# Side-chain swaps in a nanobody against a YCII-related protein

Target, a YCII-related domain-containing protein from Rhodobacterales: MPVANVVMFEFETSADLENWAEWYKRDGPFPNNEISLFVKTGETSAFGIASYPTEEDRVSGGKLRDALVKGDVPFKIKEIIPFGGPVLVEFIDGVLFPKRVK

Starting binder, a 124-residue nanobody: QVQLVETGGGLVQPGGSLRLSCTASGFTFPVYMMNWVRQAPGKGLEWLSGILGVLDEISYADSVKGRFTISRDNAKNTLYLQMNSLQPDDTAVYFCARNRTLRPSTSVEDLAYWGQGTQVTVSS

Backbone model:
């Protein structure tokens, strides 16, 4: 069963949000990430949803995000509020997923 | 803005040891996979070793397993390669390189940022 990070982002400016999105297109996704969504919910706010095959991968993705935002990046984030949990339902193009191979 | 600078190359006798350093700037060093690659005279690029960012997973090419050790110091933004039991066919220019994206790969085609290299010569 996949697991996900669901992350609320508040950016300092709308340009910072756009810079995150552009950076993520270029350098992402995070290692072992299966599905990644970055959804703009306001002028300076967004929700990130990132699924992983295992809890260990999910935790590692969270650590990578935390290390990234402390570093040399072209965006300023005012607040990050992360949540984690199992992905209970996943439809992709109308098909129930995942049909994982053991 | 990404910059990688290798140091520590030089002349060493067969059986000797050498430690290479690579100082990084212009990116969040701890999150990217960092690699060592070499190019011997007249040869192509050979990936030697990589160390994954926050996961600390390490890989080596078979040609250097047991002799070379990769490490990183995230506080100093520095990548290291300890090379032991050096032989004449280890003579090459050694490069520090960062993966293009956050995804790991040991293919040289996926390395987008390179230092200028440091010469290592193993000779009597």
């Amino acid at each position: 069963m996949p697991v996900a990070n669901v992350v609320m982002f508040e950016f300092e400016t709308s340009a910072d949000l756009e810079n995150w999105a552009e950076w993520y297109k270029r350098d992402g996704p995070f290692p072992n990430n299966e599905i990644s969504l970055f959804v703009k919910t306001g002028e300076t706010s967004a929700f990130g949803i990132a699924s992983y095959p295992t809890e260990e991968d999910r935790v590692s993705g969270g650590k990578l995000r935390d290390a990234l935002v402390k570093g040399d990046v072209p965006f300023k984030i005012k607040e990050i509020i992360p949540f984690g949990g199992p992905v209970l339902v996943e439809f992709i193009d109308g098909v129930l997923f995942p049909k994982r191979v053991k | 803005q990404v910059q990688l600078v290798e140091t520590g190359g030089g002349l060493v006798q067969p059986g000797g040891s050498l430690r290479l350093s690579c100082t990084a700037s212009g990116f969040t060093f701890p999150v990217y996979m960092m690699n060592w690659v070499r190019q011997a005279p007249g040869k192509g690029l050979e990936w030697l070793s990589g160390i994954l960012g926050v996961l600390d997973e390490i890989s080596y090419a078979d040609s250097v397993k047991g002799r070379f050790t990769i490490s990183r110091d995230n506080a100093k933004n520095t990548l290291y390669l300890q090379m032991n039991s050096l032989q004449p066919d280890d003579t090459a220019v050694y490069f520090c390189a960062r993966n293009r994206t956050l995804r790991p790969s040991t293919s040289v085609e996926d390395l987008a940022y390179w230092g200028q290299g440091t010469q290592v010569t193993v000779s009597s």

The target site comprised a helix bearing Trp23 and Asp27, the following loop through Pro29, Phe30 and Pro31, and another helix presenting Leu64, Ala67 and Leu68 ahead of a loop at Gly71 to Val73. The nanobody met it with all three binding loops, CDR1, CDR2 and CDR3. Numbering is sequential along each chain and follows no antibody scheme.

Every structure and binding effect described here was computed, not measured. Each candidate was made from the current lead, the best design up to that point.

## T28L, T101S and S105A

Binder Thr28 in CDR1 lay against target Leu68 and Gly71 and hydrogen-bonded to the Asp72 backbone. In CDR3, Thr101 touched target Asp27, while Ser105 had no steady partner. The variant was predicted to bind less tightly than the starting design. It could not be placed reliably on the target, so the cause remained open.

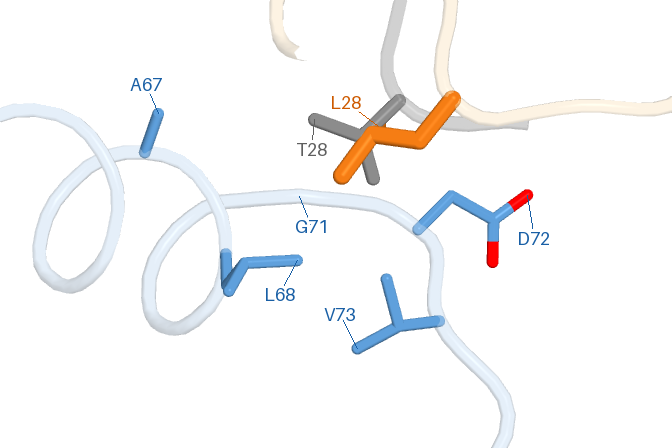
T28L near target Leu68, Gly71 and Asp72, with the old side chain gray, the new one orange and target residues blue. Here and below, any dashes link polar atoms that lie close in one sampled model; the text counts only contacts that most of the models share.

## Y32R, R98F and R103F

Binder Tyr32 hydrogen-bonded to target Trp23 and Asp27. In CDR3, Arg98 formed a salt bridge with that same aspartate, and Arg103 rested on target Pro29. Relative to the current lead, these swaps greatly weakened the predicted association. No dependable pose emerged, but replacing two polar partners of Asp27 was a plausible cost.

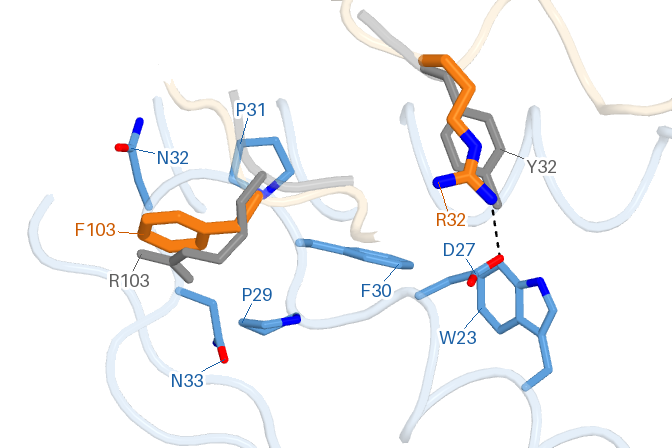
R103F and Y32R with target Trp23, Asp27 and Pro29.

## T28H and R103F

This candidate changed binder Thr28, beside target Leu68, Gly71 and Asp72, and binder Arg103, beside target Pro29. Its computed affinity trailed that of the current lead. The modelled complex was too uncertain to show whether either new ring fitted.

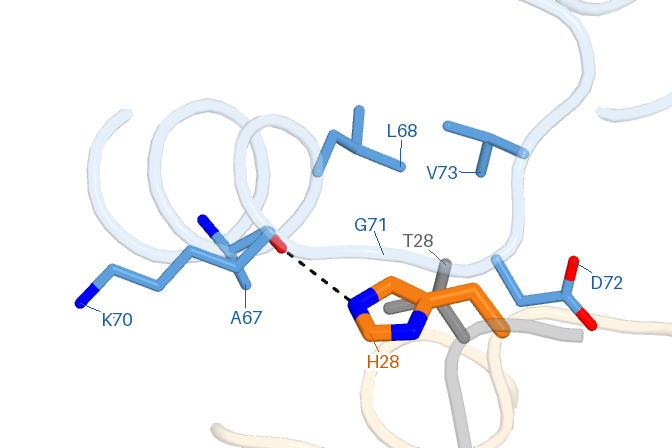
T28H beside target Leu68, Gly71 and Asp72.

## L102H

Leu102 in CDR3 nestled against target Trp23 and Phe30, and its backbone hydrogen-bonded to that of Asp27. Placed in the current lead, L102H shifted predicted binding sharply for the worse. Its new contacts could not be assigned, but polar histidine probably suited those aromatic neighbours less well than hydrophobic leucine.

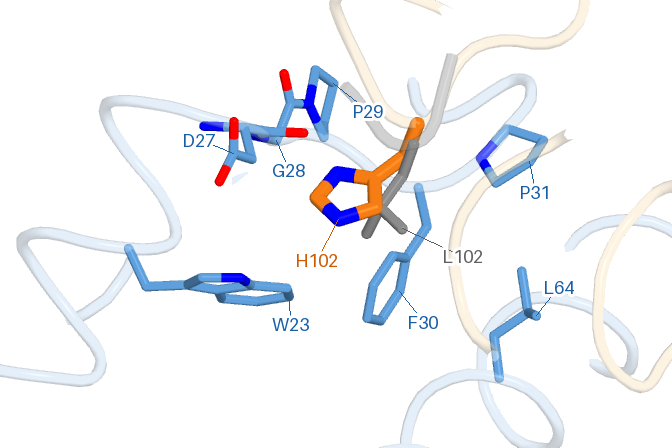
L102H among target Trp23, Asp27 and Phe30.

## R103L and P104G

Binder Arg103 and Pro104 lay against target Pro29 and Pro31, respectively. The binder bearing both swaps was expected to stick less well than the current lead. Its position on the target was unresolved. Exchanging rigid proline for glycine may have loosened CDR3, although the leucine could also have contributed.

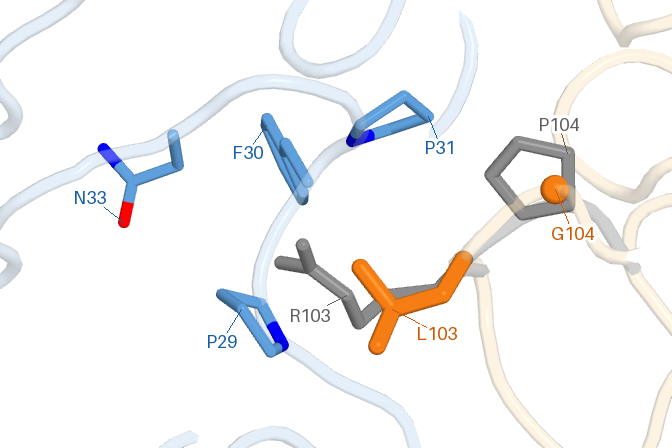
R103L and P104G along target Pro29, Phe30 and Pro31.

## R103Q and A112G

Both swaps fell in CDR3, where Arg103 touched target Pro29 and Ala112 made no lasting contact. The prediction was improved binding, and this candidate became the current lead. Binder Gln103 hydrogen-bonded to the backbone of target Pro29 and Phe30, while binder Gly112 found no partner. An amide suits exposed loop backbone, which may explain the gain, though neither swap was tested alone.

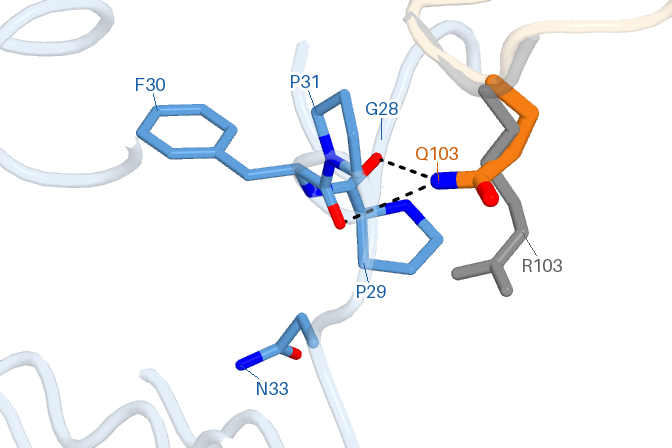
R103Q beside target Pro29 and Phe30.

## V31Q, R98Q and P104L

Val31 in CDR1 sat against target Leu64, Ala67 and Leu68. Binder Arg98 paired with target Asp27, and binder Pro104 met target Pro31. This variant was predicted to bind far less tightly than the current lead. No trustworthy pose was obtained. Putting a polar group on a hydrophobic patch and removing a salt bridge were both possible penalties.

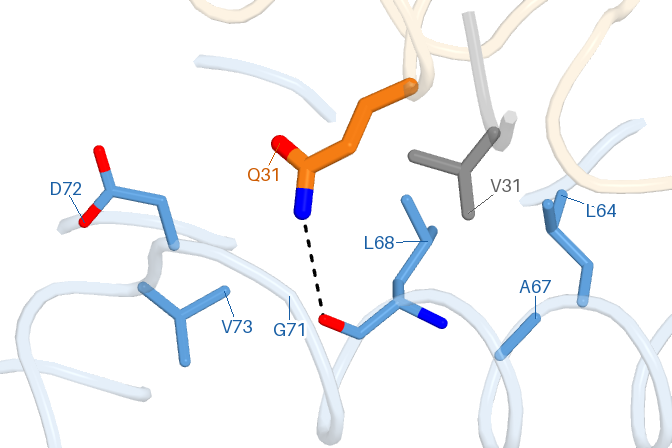
V31Q facing target Leu64, Ala67 and Leu68.

## Y32G and L52F

Binder Tyr32 linked target Trp23 and Asp27, whereas Leu52 in CDR2 only grazed target Pro31. Relative to the current lead, the pair severely weakened the modelled association. The new arrangement was uncertain, but glycine could replace neither the ring nor the hydroxyl of tyrosine. The phenylalanine's share was unknown.

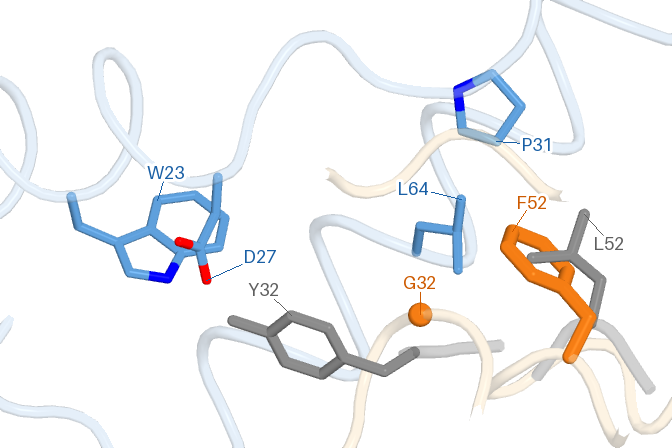
Y32G and L52F with target Trp23, Asp27, Pro31 and Leu64.

## M33Q and E57L

Neither Met33 in CDR1 nor Glu57 in CDR2 touched the target consistently. The predicted affinity with both swaps roughly equalled that of the current lead, which was retained. The new residues also lacked steady contacts, consistent with a minor role at the interface.

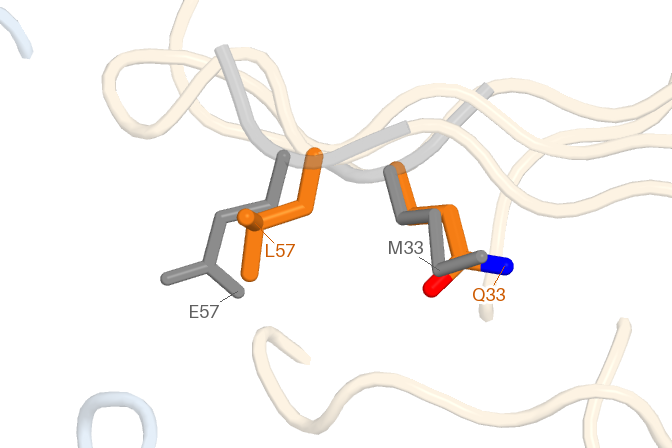
M33Q and E57L, with no target residue close enough to draw.

## T28I

Binder Thr28 touched target Leu68 and Gly71 and bonded to the Asp72 backbone. T28I left computed binding about where it was and was not kept. The isoleucine reached target Trp23, Leu68, Val73 and Phe75, while binder Val54 and Leu55 picked up target Ala67 and Lys63, respectively. Added hydrophobic contact may simply have offset the lost hydrogen bond.

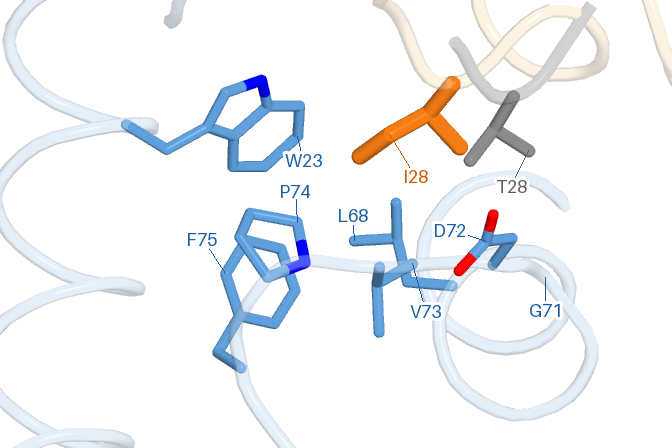
T28I among target Trp23, Leu68, Val73 and Phe75.

## L102W

Binder Leu102 leaned on target Trp23 and Phe30 and shared a backbone hydrogen bond with Asp27. With tryptophan there, the binder was expected to stick less well than the current lead. It kept that bond and spread across target Trp23, Tyr24, Asp27 through Phe30, and Leu68, but binder Arg98 lost its salt bridge. The bulky ring may have disturbed the arrangement around Asp27, outweighing its broader contact.

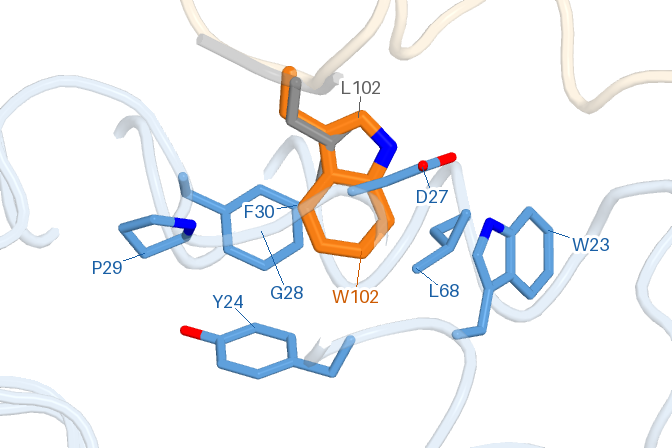
L102W with target Trp23, Tyr24, Asp27, Phe30 and Leu68.

## T28S and Y32F

In CDR1, Thr28 hydrogen-bonded to the target's Asp72 backbone, and Tyr32 to target Trp23 and Asp27. The prediction for these swaps was much weaker binding than the current lead's. Binder Ser28 only brushed the target. Binder Phe32 touched Trp23 and Asp27 without hydrogen bonds, and the salt bridge from binder Arg98 disappeared. The tyrosine hydroxyl probably mattered, although the serine prevented a clean attribution.

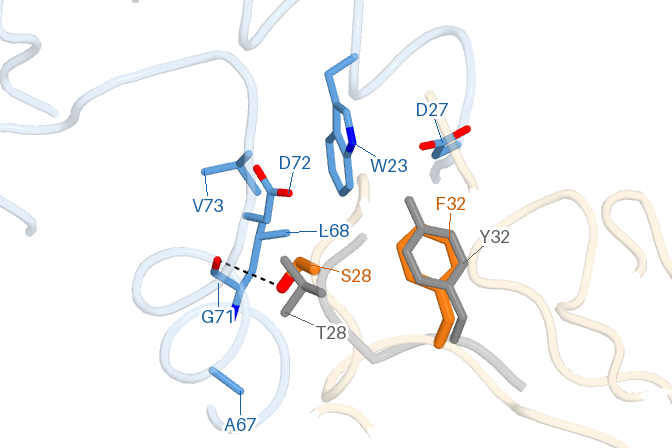
T28S and Y32F near target Trp23, Asp27, Leu68 and Asp72.

## Y32R

Here binder Tyr32, the partner of target Trp23 and Asp27, was changed alone. The variant was predicted to bind far less tightly than the current lead. Arginine formed a salt bridge with Asp27 but lost the bond to Trp23. Complementary charge apparently could not replace a rigid ring holding a hydroxyl within reach of both residues.

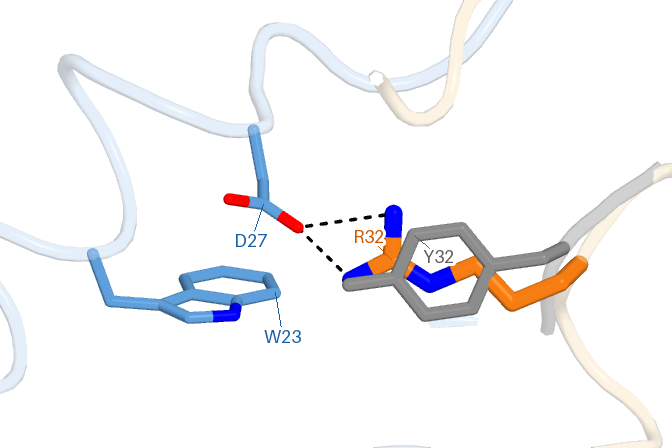
Y32R beside target Trp23 and Asp27.

## G53D

Gly53 in CDR2 had no stable target contact. Relative to the current lead, G53D strengthened the predicted association and was carried forward. Binder Asp53 made no steady contact either, though binder Thr28 now touched target Val73. The contacts did not clearly explain the gain; an indirect effect on loop shape was possible.

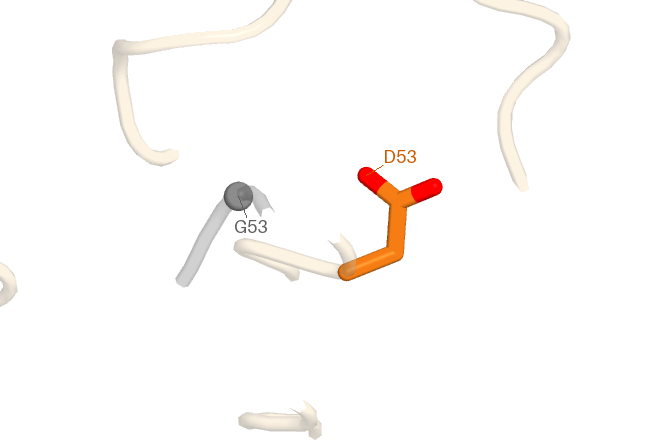
G53D, with no target residue near enough to show.

## T28R, E57I and I58T

Binder Thr28 lay against target Leu68, Gly71 and Val73 and bonded to the Asp72 backbone. Glu57 and Ile58 in CDR2 had no regular partners. The computed affinity of this candidate exceeded that of the current lead, so all three swaps were kept.

Binder Arg28 retained the packing and hydrogen-bonded instead to the backbone of target Ala67 and Leu68. Arginine suits the carbonyls exposed near a helix end, making it a plausible contributor. The CDR2 swaps made no steady contacts, but indirect effects could not be excluded.

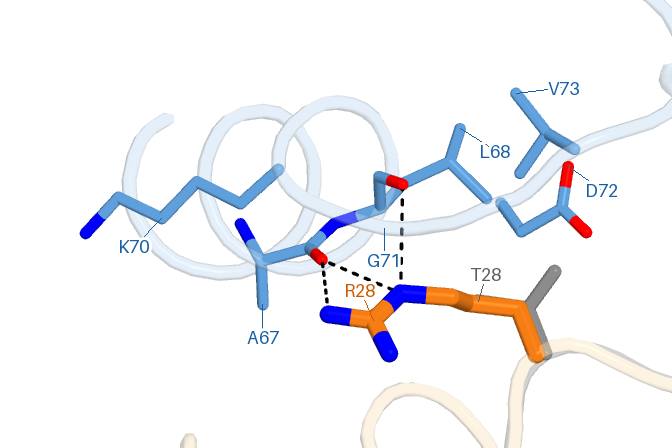
T28R beside target Ala67, Leu68, Gly71 and Val73.

## R28L, T101G and Q103K

Binder Arg28 bonded to the backbone of target Ala67 and Leu68. In CDR3, Thr101 touched target Asp27 and Gln103 bonded to the target's Pro29 backbone. Together, the swaps shifted predicted binding strongly downward from the current lead. Binder Leu28 met target Trp23, Leu68 and Val73, while binder Gly101 and Lys103 merely skimmed the surface. Losing hydrogen bonds on both sides of the site likely contributed.

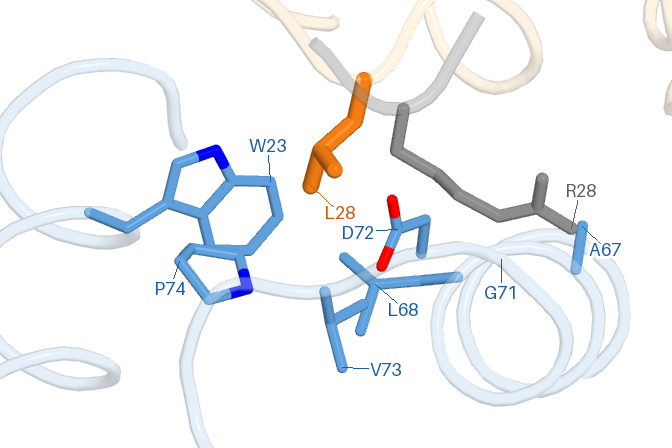
R28L among target Trp23, Leu68 and Val73.

## Y32R alongside Arg28

Binder Tyr32 still hydrogen-bonded to target Trp23 and Asp27. The binder bearing Y32R was expected to stick far less well than the current lead. The new arginine again paired with Asp27 and missed Trp23. Binder Gln103 gained a bond to the target's Phe30 backbone, but binder Arg28 lost hold of target Leu68 and Val73, suggesting that the disruption spread along CDR1.

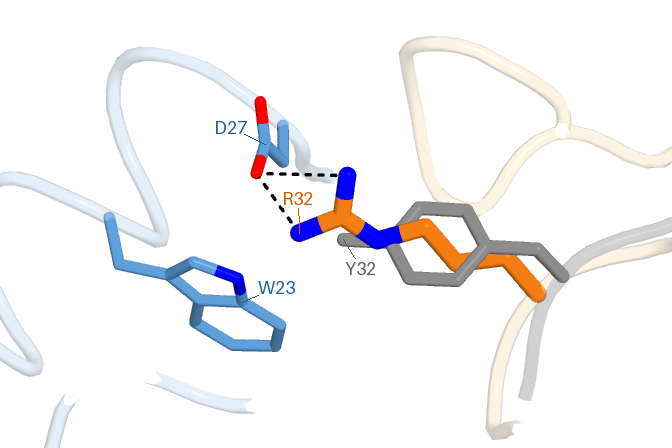
Y32R with target Trp23 and Asp27.

## T101Y, L102Y and Q103M

In CDR3, Thr101 touched target Asp27, Leu102 met target Trp23, Asp27 and Phe30, and Gln103 bonded to the target's Pro29 backbone. Predicted binding fell far below that of the current lead. No reliable pose was found. Adjacent tyrosines may have crowded the loop, and methionine lacked glutamine's hydrogen-bonding amide.

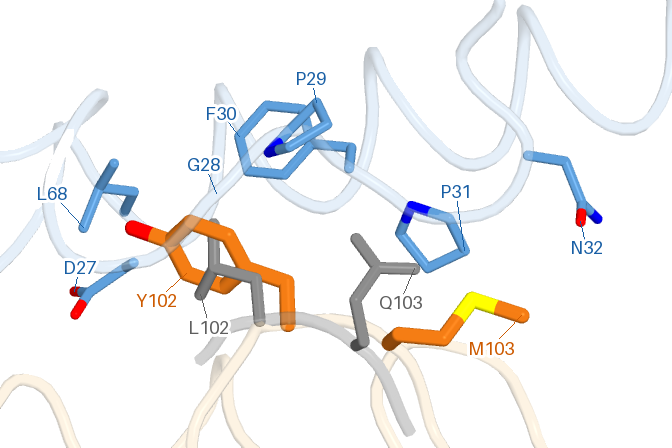
L102Y and Q103M near target Asp27, Pro29 and Phe30.

## R28L, V54E and Q103L

Binder Arg28 bonded to the target backbone at Ala67 and Leu68, as binder Gln103 did at Pro29. Val54 in CDR2 rested on target Lys63, Leu64 and Ala67. The variant was predicted to bind far less tightly than the current lead.

Binder Leu28 contacted target Trp23, Leu68 and Val73 through Phe75, binder Glu54 kept only target Ala67, and binder Leu103 grazed target Pro29 and Pro31. Lost hydrogen bonds and a charge on a largely nonpolar surface could each have hurt.

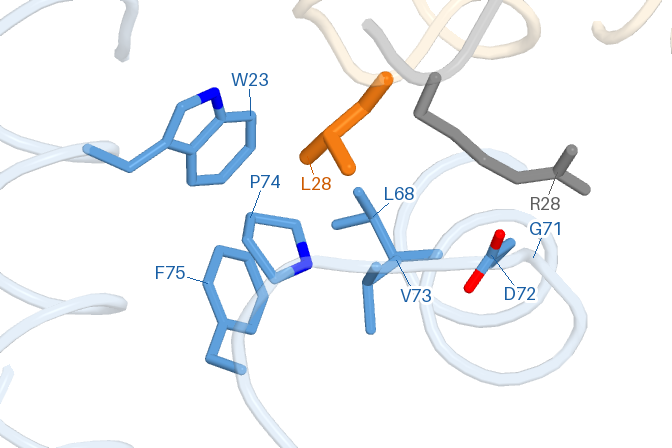
R28L near target Trp23, Leu68, Val73, Pro74 and Phe75.

## The resulting design

The best design carried T28R, G53D, E57I, I58T, R103Q and A112G. It was predicted to bind far better than the start, with a confidently modelled interface.

Final sequence: QVQLVETGGGLVQPGGSLRLSCTASGFRFPVYMMNWVRQAPGKGLEWLSGILDVLDITSYADSVKGRFTISRDNAKNTLYLQMNSLQPDDTAVYFCARNRTLQPSTSVEDLGYWGQGTQVTVSS

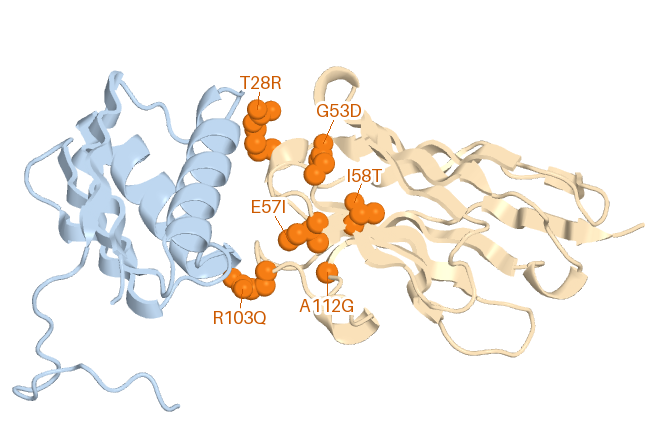
The final complex, with the target pale blue, the binder pale orange and side chains that differ from the start as orange spheres.

## What this target wants from a binder

The predictions favored a core built around target Trp23 and Asp27: binder Tyr32 hydrogen-bonding to both, Leu102 supplying a medium-sized hydrophobic side chain, and Arg98 providing a salt bridge. Single swaps supported the tyrosine and leucine, while the case for Arg98 was indirect.

Around that core, they favored polar side chains that reach the target backbone, namely binder Arg28 and Gln103, although each arrived with other swaps. Nonpolar binder Val31, Val54, Leu55 and Pro104 covered the target's Leu64 helix and Pro31. Aspartate was preferred to glycine at binder position 53 for unclear reasons, and positions 33 and 57 appeared tolerant.

The predictions argued against replacing binder Tyr32, even with a charge complementary to target Asp27, and against histidine or bulky aromatics at binder position 102. Extra hydrophobic contact brought no predicted gain when a hydrogen bond or salt bridge was lost along the way.